# Mutations in a minibinder against a Cytophagales protein

The target is the carboxypeptidase regulatory-like domain-containing protein from Cytophagales.

Target sequence: MNTNPSVITGSVCTADKQPVAEARVYFVAGPVALPDITTLTDSAGKFSLSAPVDGTYQIGCTVDGFEPATASVAITKGENAQLEISLKR

Starting binder sequence: HLKELYFDGGWTAEVELDLEDNTYNIEIYQYKNKKYPYPVAIFEVPRNAKKIRSSLGIITIEEKDGKLEVEVELINSKGKTITLSGTIELN

Backbone model:
Amino acid sequence: MNTNPSVITGSVCTADKQPVAEARVYFVAGPVALPDITTLTDSAGKFSLSAPVDGTYQIGCTVDGFEPATASVAITKGENAQLEISLKR
Amino acid sequence: HLKELYFDGGWTAEVELDLEDNTYNIEIYQYKNKKYPYPVAIFEVPRNAKKIRSSLGIITIEEKDGKLEVEVELINSKGKTITLSGTIELN
């Protein structure tokens, strides 16, 4: 099967909607085993992750000065998904 | 033609030169043969470039004396840098 993985895109912001750059975003859990590698948010707080199969993924986000956060996102029908993460100090 | 590099910790790199775009396509895997058959990171590095920084990490390449030297820096969920370094014979 040569189907490309689906993409989870999203953003990381503070509670007052300020984007958080260079936050580490990574898989916590999912429907298959997943690598322990992070992607970094850009200057607008945006990130993307590749989701290899349909299912529910738990996404973690860590950056100095904020409490770690997790969020859930589901991939269905091989479609891309979006996720917004709000961080607290 | 696809070439592979193997590193400690179950890391591998698959390197292919795309002649149409004159670009190295470099796919990084961890535990490909065991748990995760999909790439962890993908870098598209123009053949004349030396360093590409992306949200996934930094990749440095150098063509020298018929060889391609490759260095990849990635960051894990704990914030530790993982460095993968190797050399591929081009022909």
């Amino acid at each position: 099967m040569n189907t490309n993985p689906s993409v989870i895109t999203g953003s990381v912001c503070t509670a007052d909607k300020q984007p958080v750059a260079e936050a580490r975003v990574y898989f916590v859990a999912g429907p298959v085993a997943l690598p322990d590698i992070t992607t970094l948010t850009d200057s607008a707080g945006k990130f993307s992750l590749s989701a290899p199969v349909d299912g529910t993924y738990q996404i973690g986000c860590t950056v100095d000065g904020f409490e770690p956060a997790t969020a859930s996102v589901a991939i269905t029908k091989g479609e891309n998904a979006q996720l917004e993460i709000s961080l607290k100090r | 033609h696809l070439k592979e590099l193997y590193f400690d910790g179950g890391w591998t790199a698959e390197v292919e030169l795309d002649l149409e775009d004159n670009t190295y396509n470099i796919e990084i895997y961890q535990y490909k043969n065991k748990k995760y058959p999909y790439p962890v990171a993908i870098f598209e590095v123009p053949r004349n470039a030396k360093k590409i920084r992306s949200s996934l990490g930094i990749i440095t390449i150098e063509e020298k004396d018929g060889k391609l030297e490759v260095e990849v820096e990635l960051i894990n969920s704990k914030g530790k840098t993982i460095t993968l370094s190797g050399t591929i014979e081009l022909n």

Every structure and outcome here comes from a computational prediction, with nothing measured at the bench.

Variant 1. The binder takes S to K at position 77, in a loop, and G to Y at position 79, on strand 8. The starting design has no reliable placement on the target, so neither old residue has assignable contacts. The variant underperforms in silico and is dropped. It cannot be placed either, which leaves the decline unexplained.

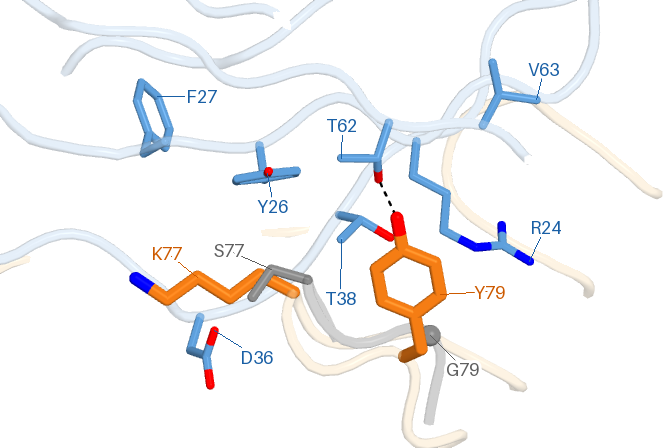
S to K at 77 and G to Y at 79, with old side chains gray, new ones orange and target residues, including R24, Y26 and D36, blue. Throughout, dashed lines are the polar contacts of just the one model drawn; only those that persist from model to model count as bonds in the text.

Variant 2. On strand 1 the mutation is D to E at position 8, again with no known partner. The result is essentially unchanged, and the start remains the running best. Lengthening this acidic side chain leaves the docking uncertain.

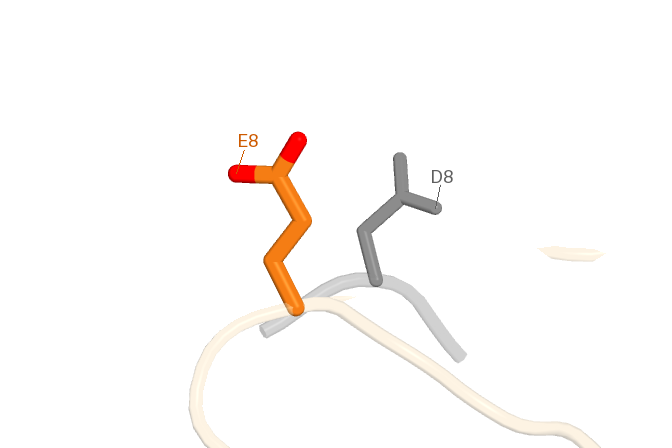
D to E at 8, with no target residue near enough to draw.

Variant 3. This pairs W to I at position 11, on strand 2, with L to H at position 56, in a loop; neither has defined contacts beforehand. The modelled interface improves greatly, giving a new running best. The binder now docks convincingly, with H56 against target T39 and I11 making no lasting contact. A polar side chain may suit that threonine better than leucine does, but the two mutations cannot be separated.

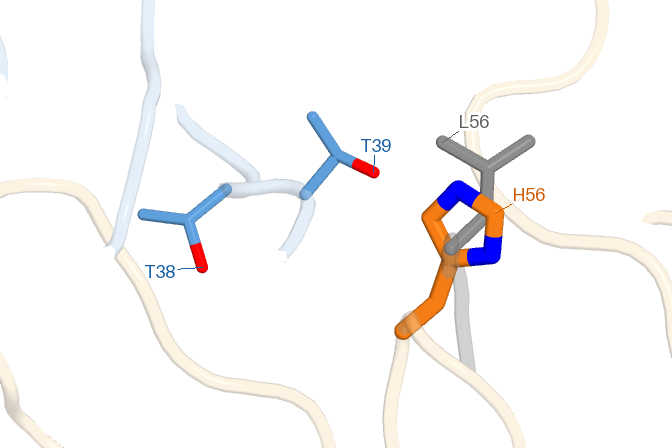
L to H at 56, beside target T38 and T39.

Variant 4. The mutations are Y to F at position 31, N to D at position 76 and G to V at position 79. Loop residue Y31 rests on target L34 and P35, N76 on strand 7 grazes target R24, D36, I37 and T38, and G79 just reaches R24. The set underperforms in silico and is discarded. F31 keeps the same partners and V79 meets R24, but D76 lies against target D36. Repulsion between the carboxylates is a plausible, unisolated cause.

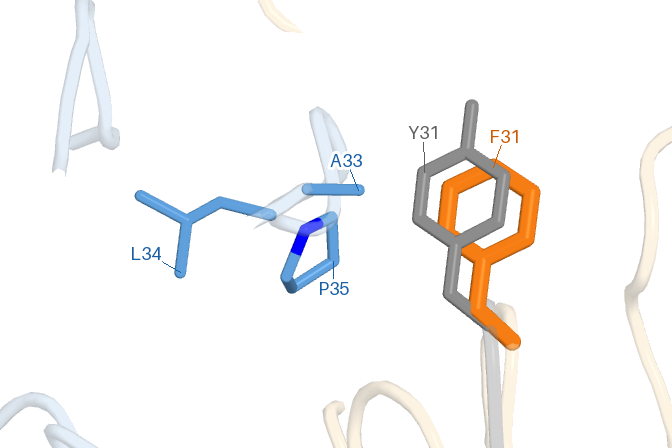
Y to F at 31, with target A33, L34 and P35.

Variant 5. Strand 7 takes I to F at position 75, where isoleucine leans on target R24 and the main chain hydrogen-bonds to target T38. The modelled interface deteriorates, so isoleucine stays. Phenylalanine preserves all these contacts; perhaps the ring is simply too bulky beside the arginine.

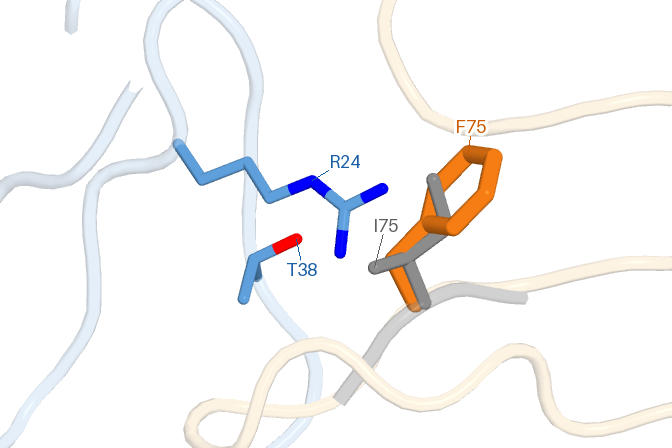
I to F at 75, with target R24 and T38.

Variant 6. Here K to N at position 34 accompanies I to V at position 75. The loop lysine only brushes target A33, while I75 engages target R24 and T38. This variant outperforms in silico and becomes the running best. N34 has no persistent partner, and V75 retains isoleucine's interactions. A preference for a smaller residue at 75 would fit variant 5, though the loop mutation could also be responsible.

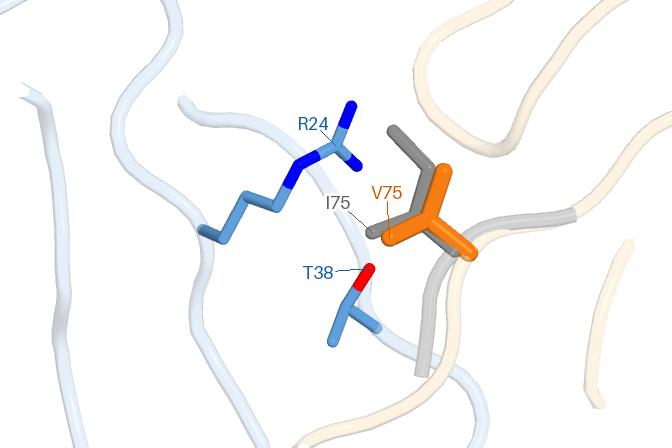
I to V at 75, with target R24 and T38.

Variant 7. Next come S to T at position 55 and L to F at position 74. Loop residue S55 touches target L40 and shares a main-chain hydrogen bond with it; L74, on strand 7, sits against target I37. In silico the pair underperforms, and neither is kept. Both new residues reproduce the old contacts, which therefore offer no explanation.

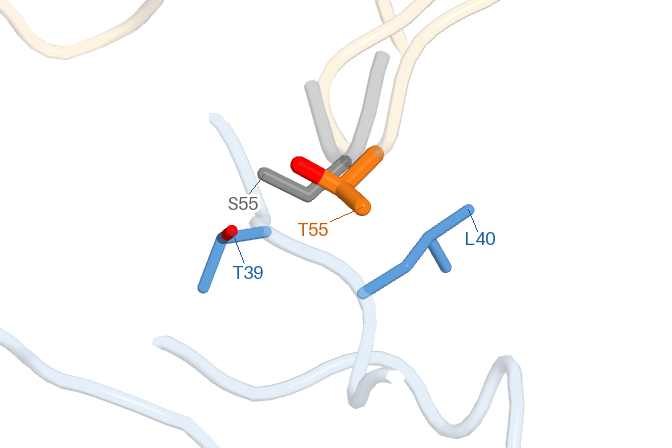
S to T at 55, next to target T39 and L40.

Variant 8. The mutation I to W at position 11 restores the starting residue where isoleucine has no stable contact. The modelled interface holds about level, and the running best stands. W11 reaches target I37 and binder S77 gains hydrogen bonds to target D36, but binder Q30 lets go of target P35 and D36. These changes may cancel. Since tryptophan is tolerated, the gain in variant 3 more likely comes from position 56.

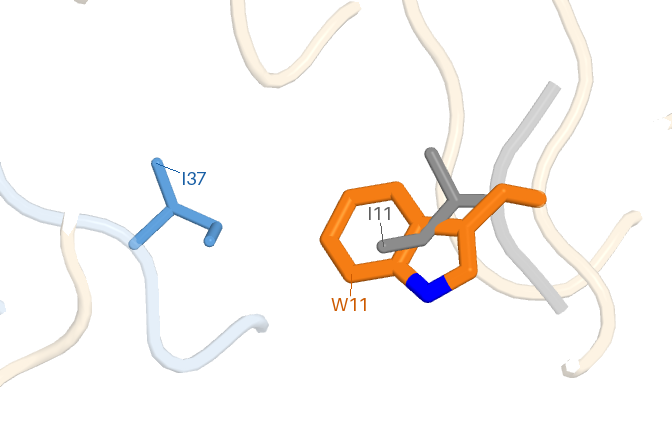
I to W at 11, with target I37.

Variant 9. This combines Q to D at position 30, Y to F at position 38 and L to F at position 74. Q30, on strand 3, touches target P35 and hydrogen-bonds to the backbone and side chain of target D36. Loop residue Y38 covers target P5, S50 and P52, and L74 meets target I37. The modelled interface deteriorates, and the set is dropped. Both phenylalanines keep their predecessors' partners, whereas D30 loses the hydrogen bonds and scarcely reaches P35. That loss may outweigh new contacts with target V32 and A33, though it is not tested alone here.

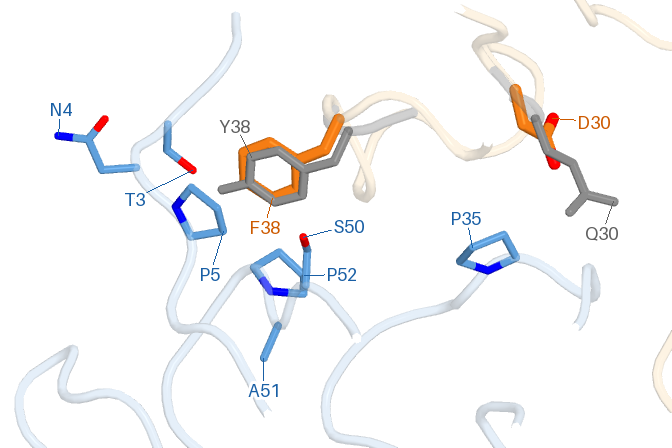
Y to F at 38 and Q to D at 30, with target residues including P5, P35, S50 and P52.

Variant 10. Now I to W at position 11 joins Y to F at position 38 and L to F at position 74. I11 lacks a regular partner, Y38 lies over target P5, S50 and P52, and L74 touches target I37. The variant outperforms by a wide margin in silico, and all three mutations enter the running best. W11 meets target D36 and I37, F38 covers target N4, P5 and P52, and F74 stays on I37. Binder H56 also reaches I37, while binder Y31 and K35 pick up target A33 and V32 respectively, although some hydrogen bonding to D36 is lost. Enclosing the hydrophobic I37 may be what helps. Each mutation has appeared before without a gain, suggesting that the combination matters.

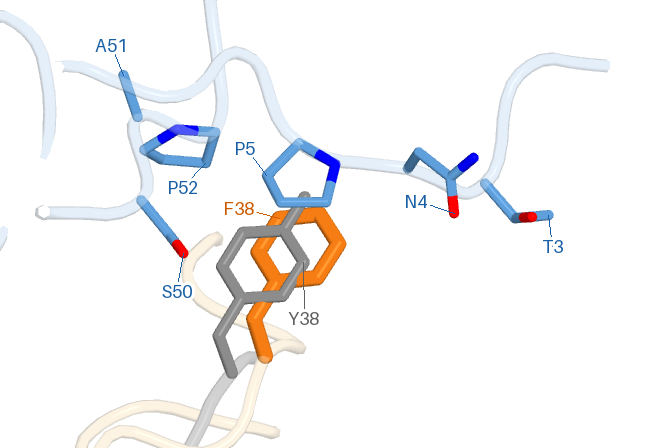
Y to F at 38, with target residues including N4, P5, S50 and P52.

Variant 11. The binder takes F to L at position 38 and N to S at position 76. F38 lies on target N4, P5 and P52, and N76 against target D36. The modelled interface deteriorates sharply, and the pair is rejected. No dependable docking remains. Either smaller side chain might leave its patch poorly covered.

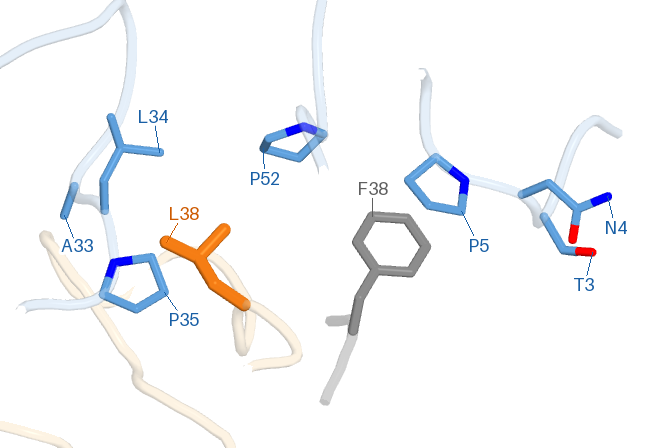
F to L at 38, overlaid on the earlier design's pose, with target residues including N4, P5 and P52.

Variant 12. The only mutation is N to Y at position 76, the residue resting against target D36. It underperforms severely in silico, so asparagine stays. The binder can no longer be placed with confidence. An aromatic ring probably fits badly here, right beside binder V75 and its main-chain bonds to target T38.

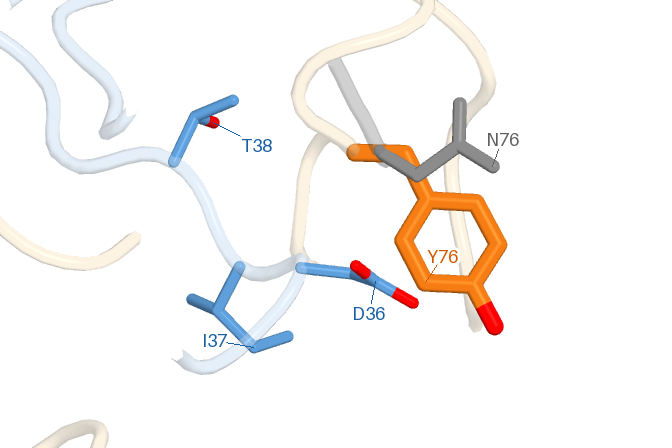
N to Y at 76, with target D36, I37 and T38.

Variant 13. This pairs H to F at position 56 with F to R at position 74. Both old residues touch target I37, and H56 also meets target T39. A large deterioration of the modelled interface follows, and neither is retained. With the docking now uncertain, I can only infer a cause: a charge beside hydrophobic I37, the loss of a polar partner for T39, or both.

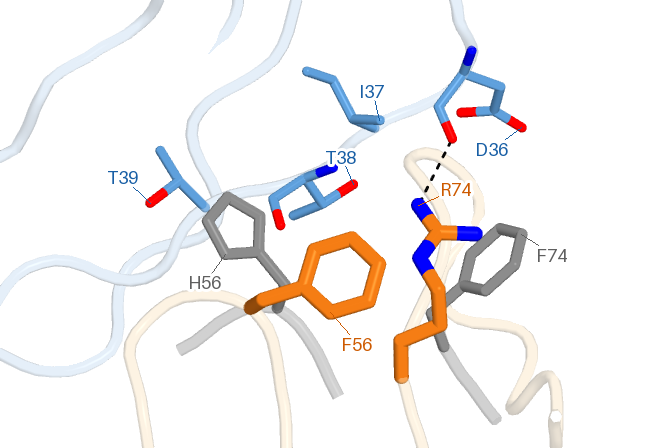
H to F at 56 and F to R at 74, along target D36 to T39.

Variant 14. Q to D at position 30 returns on its own, where glutamine touches target P35 and hydrogen-bonds to the backbone of target D36. In silico it performs much like the running best, which keeps Q30. D30 holds P35 without the hydrogen bond. Binder N33 gains contact and a hydrogen bond with target A33, while binder Y31 leaves A33 and binder W11 leaves target D36 and I37. The glutamine's bond seems dispensable in this background, which cautions against blaming aspartate alone for variant 9.

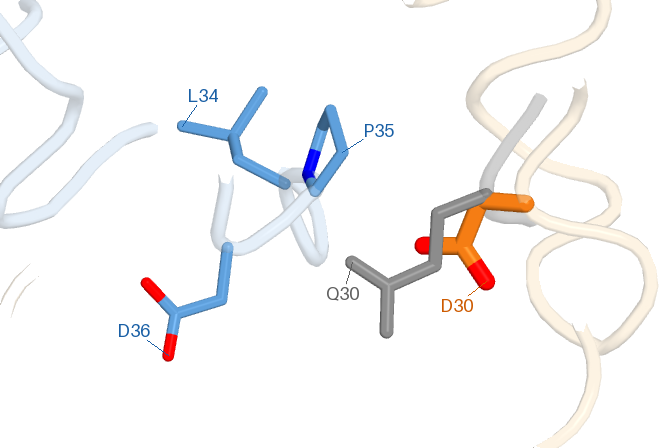
Q to D at 30, with target L34, P35 and D36.

Variant 15. One binder loop takes K to V at position 35, Y to W at position 36 and F to A at position 38. K35 touches target V32; Y36 spans target L34, P35, S50 and P52, hydrogen-bonding to the S50 backbone; F38 covers target N4, P5 and P52. The variant underperforms heavily in silico and is set aside. V35 has no lasting contact, W36 merely skims P52, and A38 keeps only P5. Lost aromatic cover over the prolines is the likely cost, though no single mutation can be blamed.

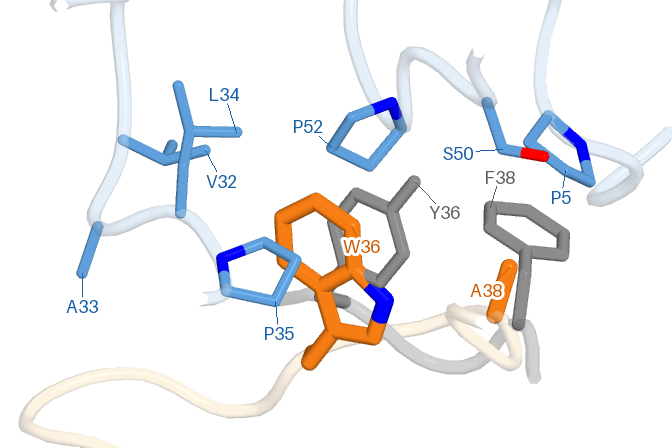
Y to W at 36 and F to A at 38, with target residues including P5, L34, P35, S50 and P52.

Variant 16. The mutation is H to N at position 56, where histidine lies against target I37 and T39. The modelled interface improves, making this the running best. Asparagine exchanges that packing for a hydrogen bond to T39. Its compact amide probably suits the threonine hydroxyl, consistent with the poor showing of designs carrying leucine or phenylalanine here.

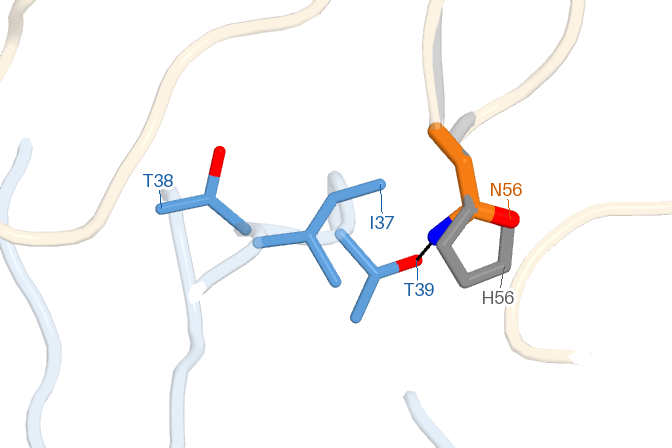
H to N at 56, with target I37, T38 and T39.

Variant 17. This combines Q to N at position 30 with two loop mutations, P to D at position 37 and S to L at position 77. Q30 engages target P35 and the D36 backbone, P37 has no regular partner, and S77 touches target Y26 while hydrogen-bonding to D36. The modelled interface deteriorates drastically, and the set is dropped. No trustworthy placement survives. Leucine cannot supply serine's side-chain hydrogen bond, and losing proline may loosen the loop between binder Y36 and F38, but the effects are not separable.

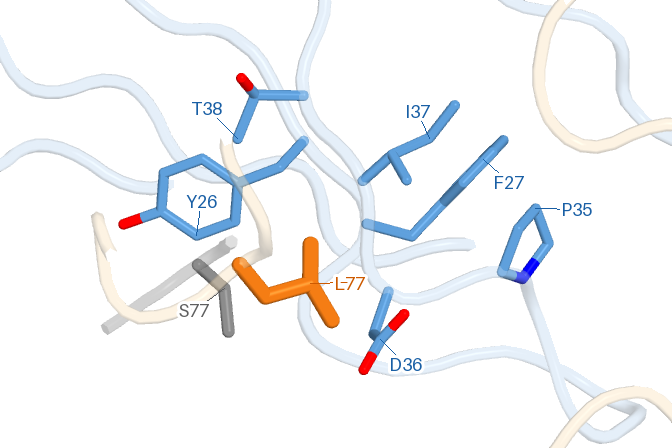
S to L at 77, with target residues including Y26, F27 and D36.

The best design overall is variant 16, which far outperforms the start in silico and has a confidently predicted interface. It carries K to N at 34, Y to F at 38, L to N at 56, L to F at 74 and I to V at 75, with tryptophan restored at 11.

Final binder sequence: HLKELYFDGGWTAEVELDLEDNTYNIEIYQYKNNKYPFPVAIFEVPRNAKKIRSSNGIITIEEKDGKLEVEVEFVNSKGKTITLSGTIELN

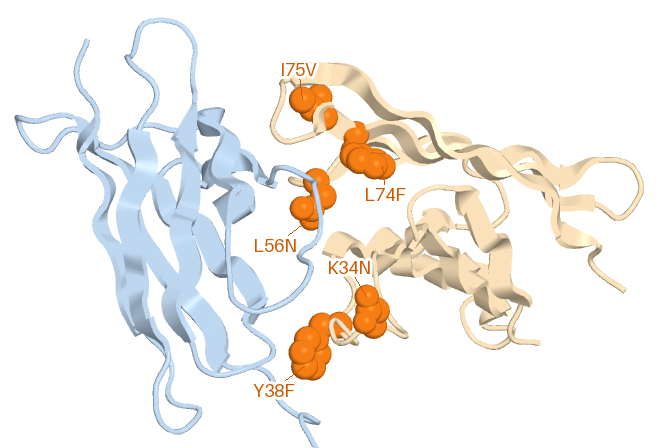
The final complex, with the target pale blue, the binder pale orange and side chains that differ from the start as orange spheres.

The predictions favor a binder that covers the target's hydrophobic loop residues with aromatic rings. Binder Y31, Y36 and F38 spread across target L34, P35, P5 and P52, while binder F74, V40 and W11 gather around target I37. Tryptophan at 11 and phenylalanine at 38 and 74 are supported as a set, with no gain shown for any one alone.

Beside this patch, the predictions favor compact residues and hydrogen bonds. The main chains of binder V75 and S55 pair with target T38 and L40, binder N56 bonds to target T39, and binder N76 and S77 engage target D36. Asparagine at 56 has the most direct support, while position 30 tolerates aspartate in at least one background.

The clearest things to avoid are phenylalanine at 75 and tyrosine at 76. Combined mutations also argue, less directly, against an acid at 76 beside target D36, a charge at 74, hydrophobic residues at 56 or 77, and losing the ring at 38.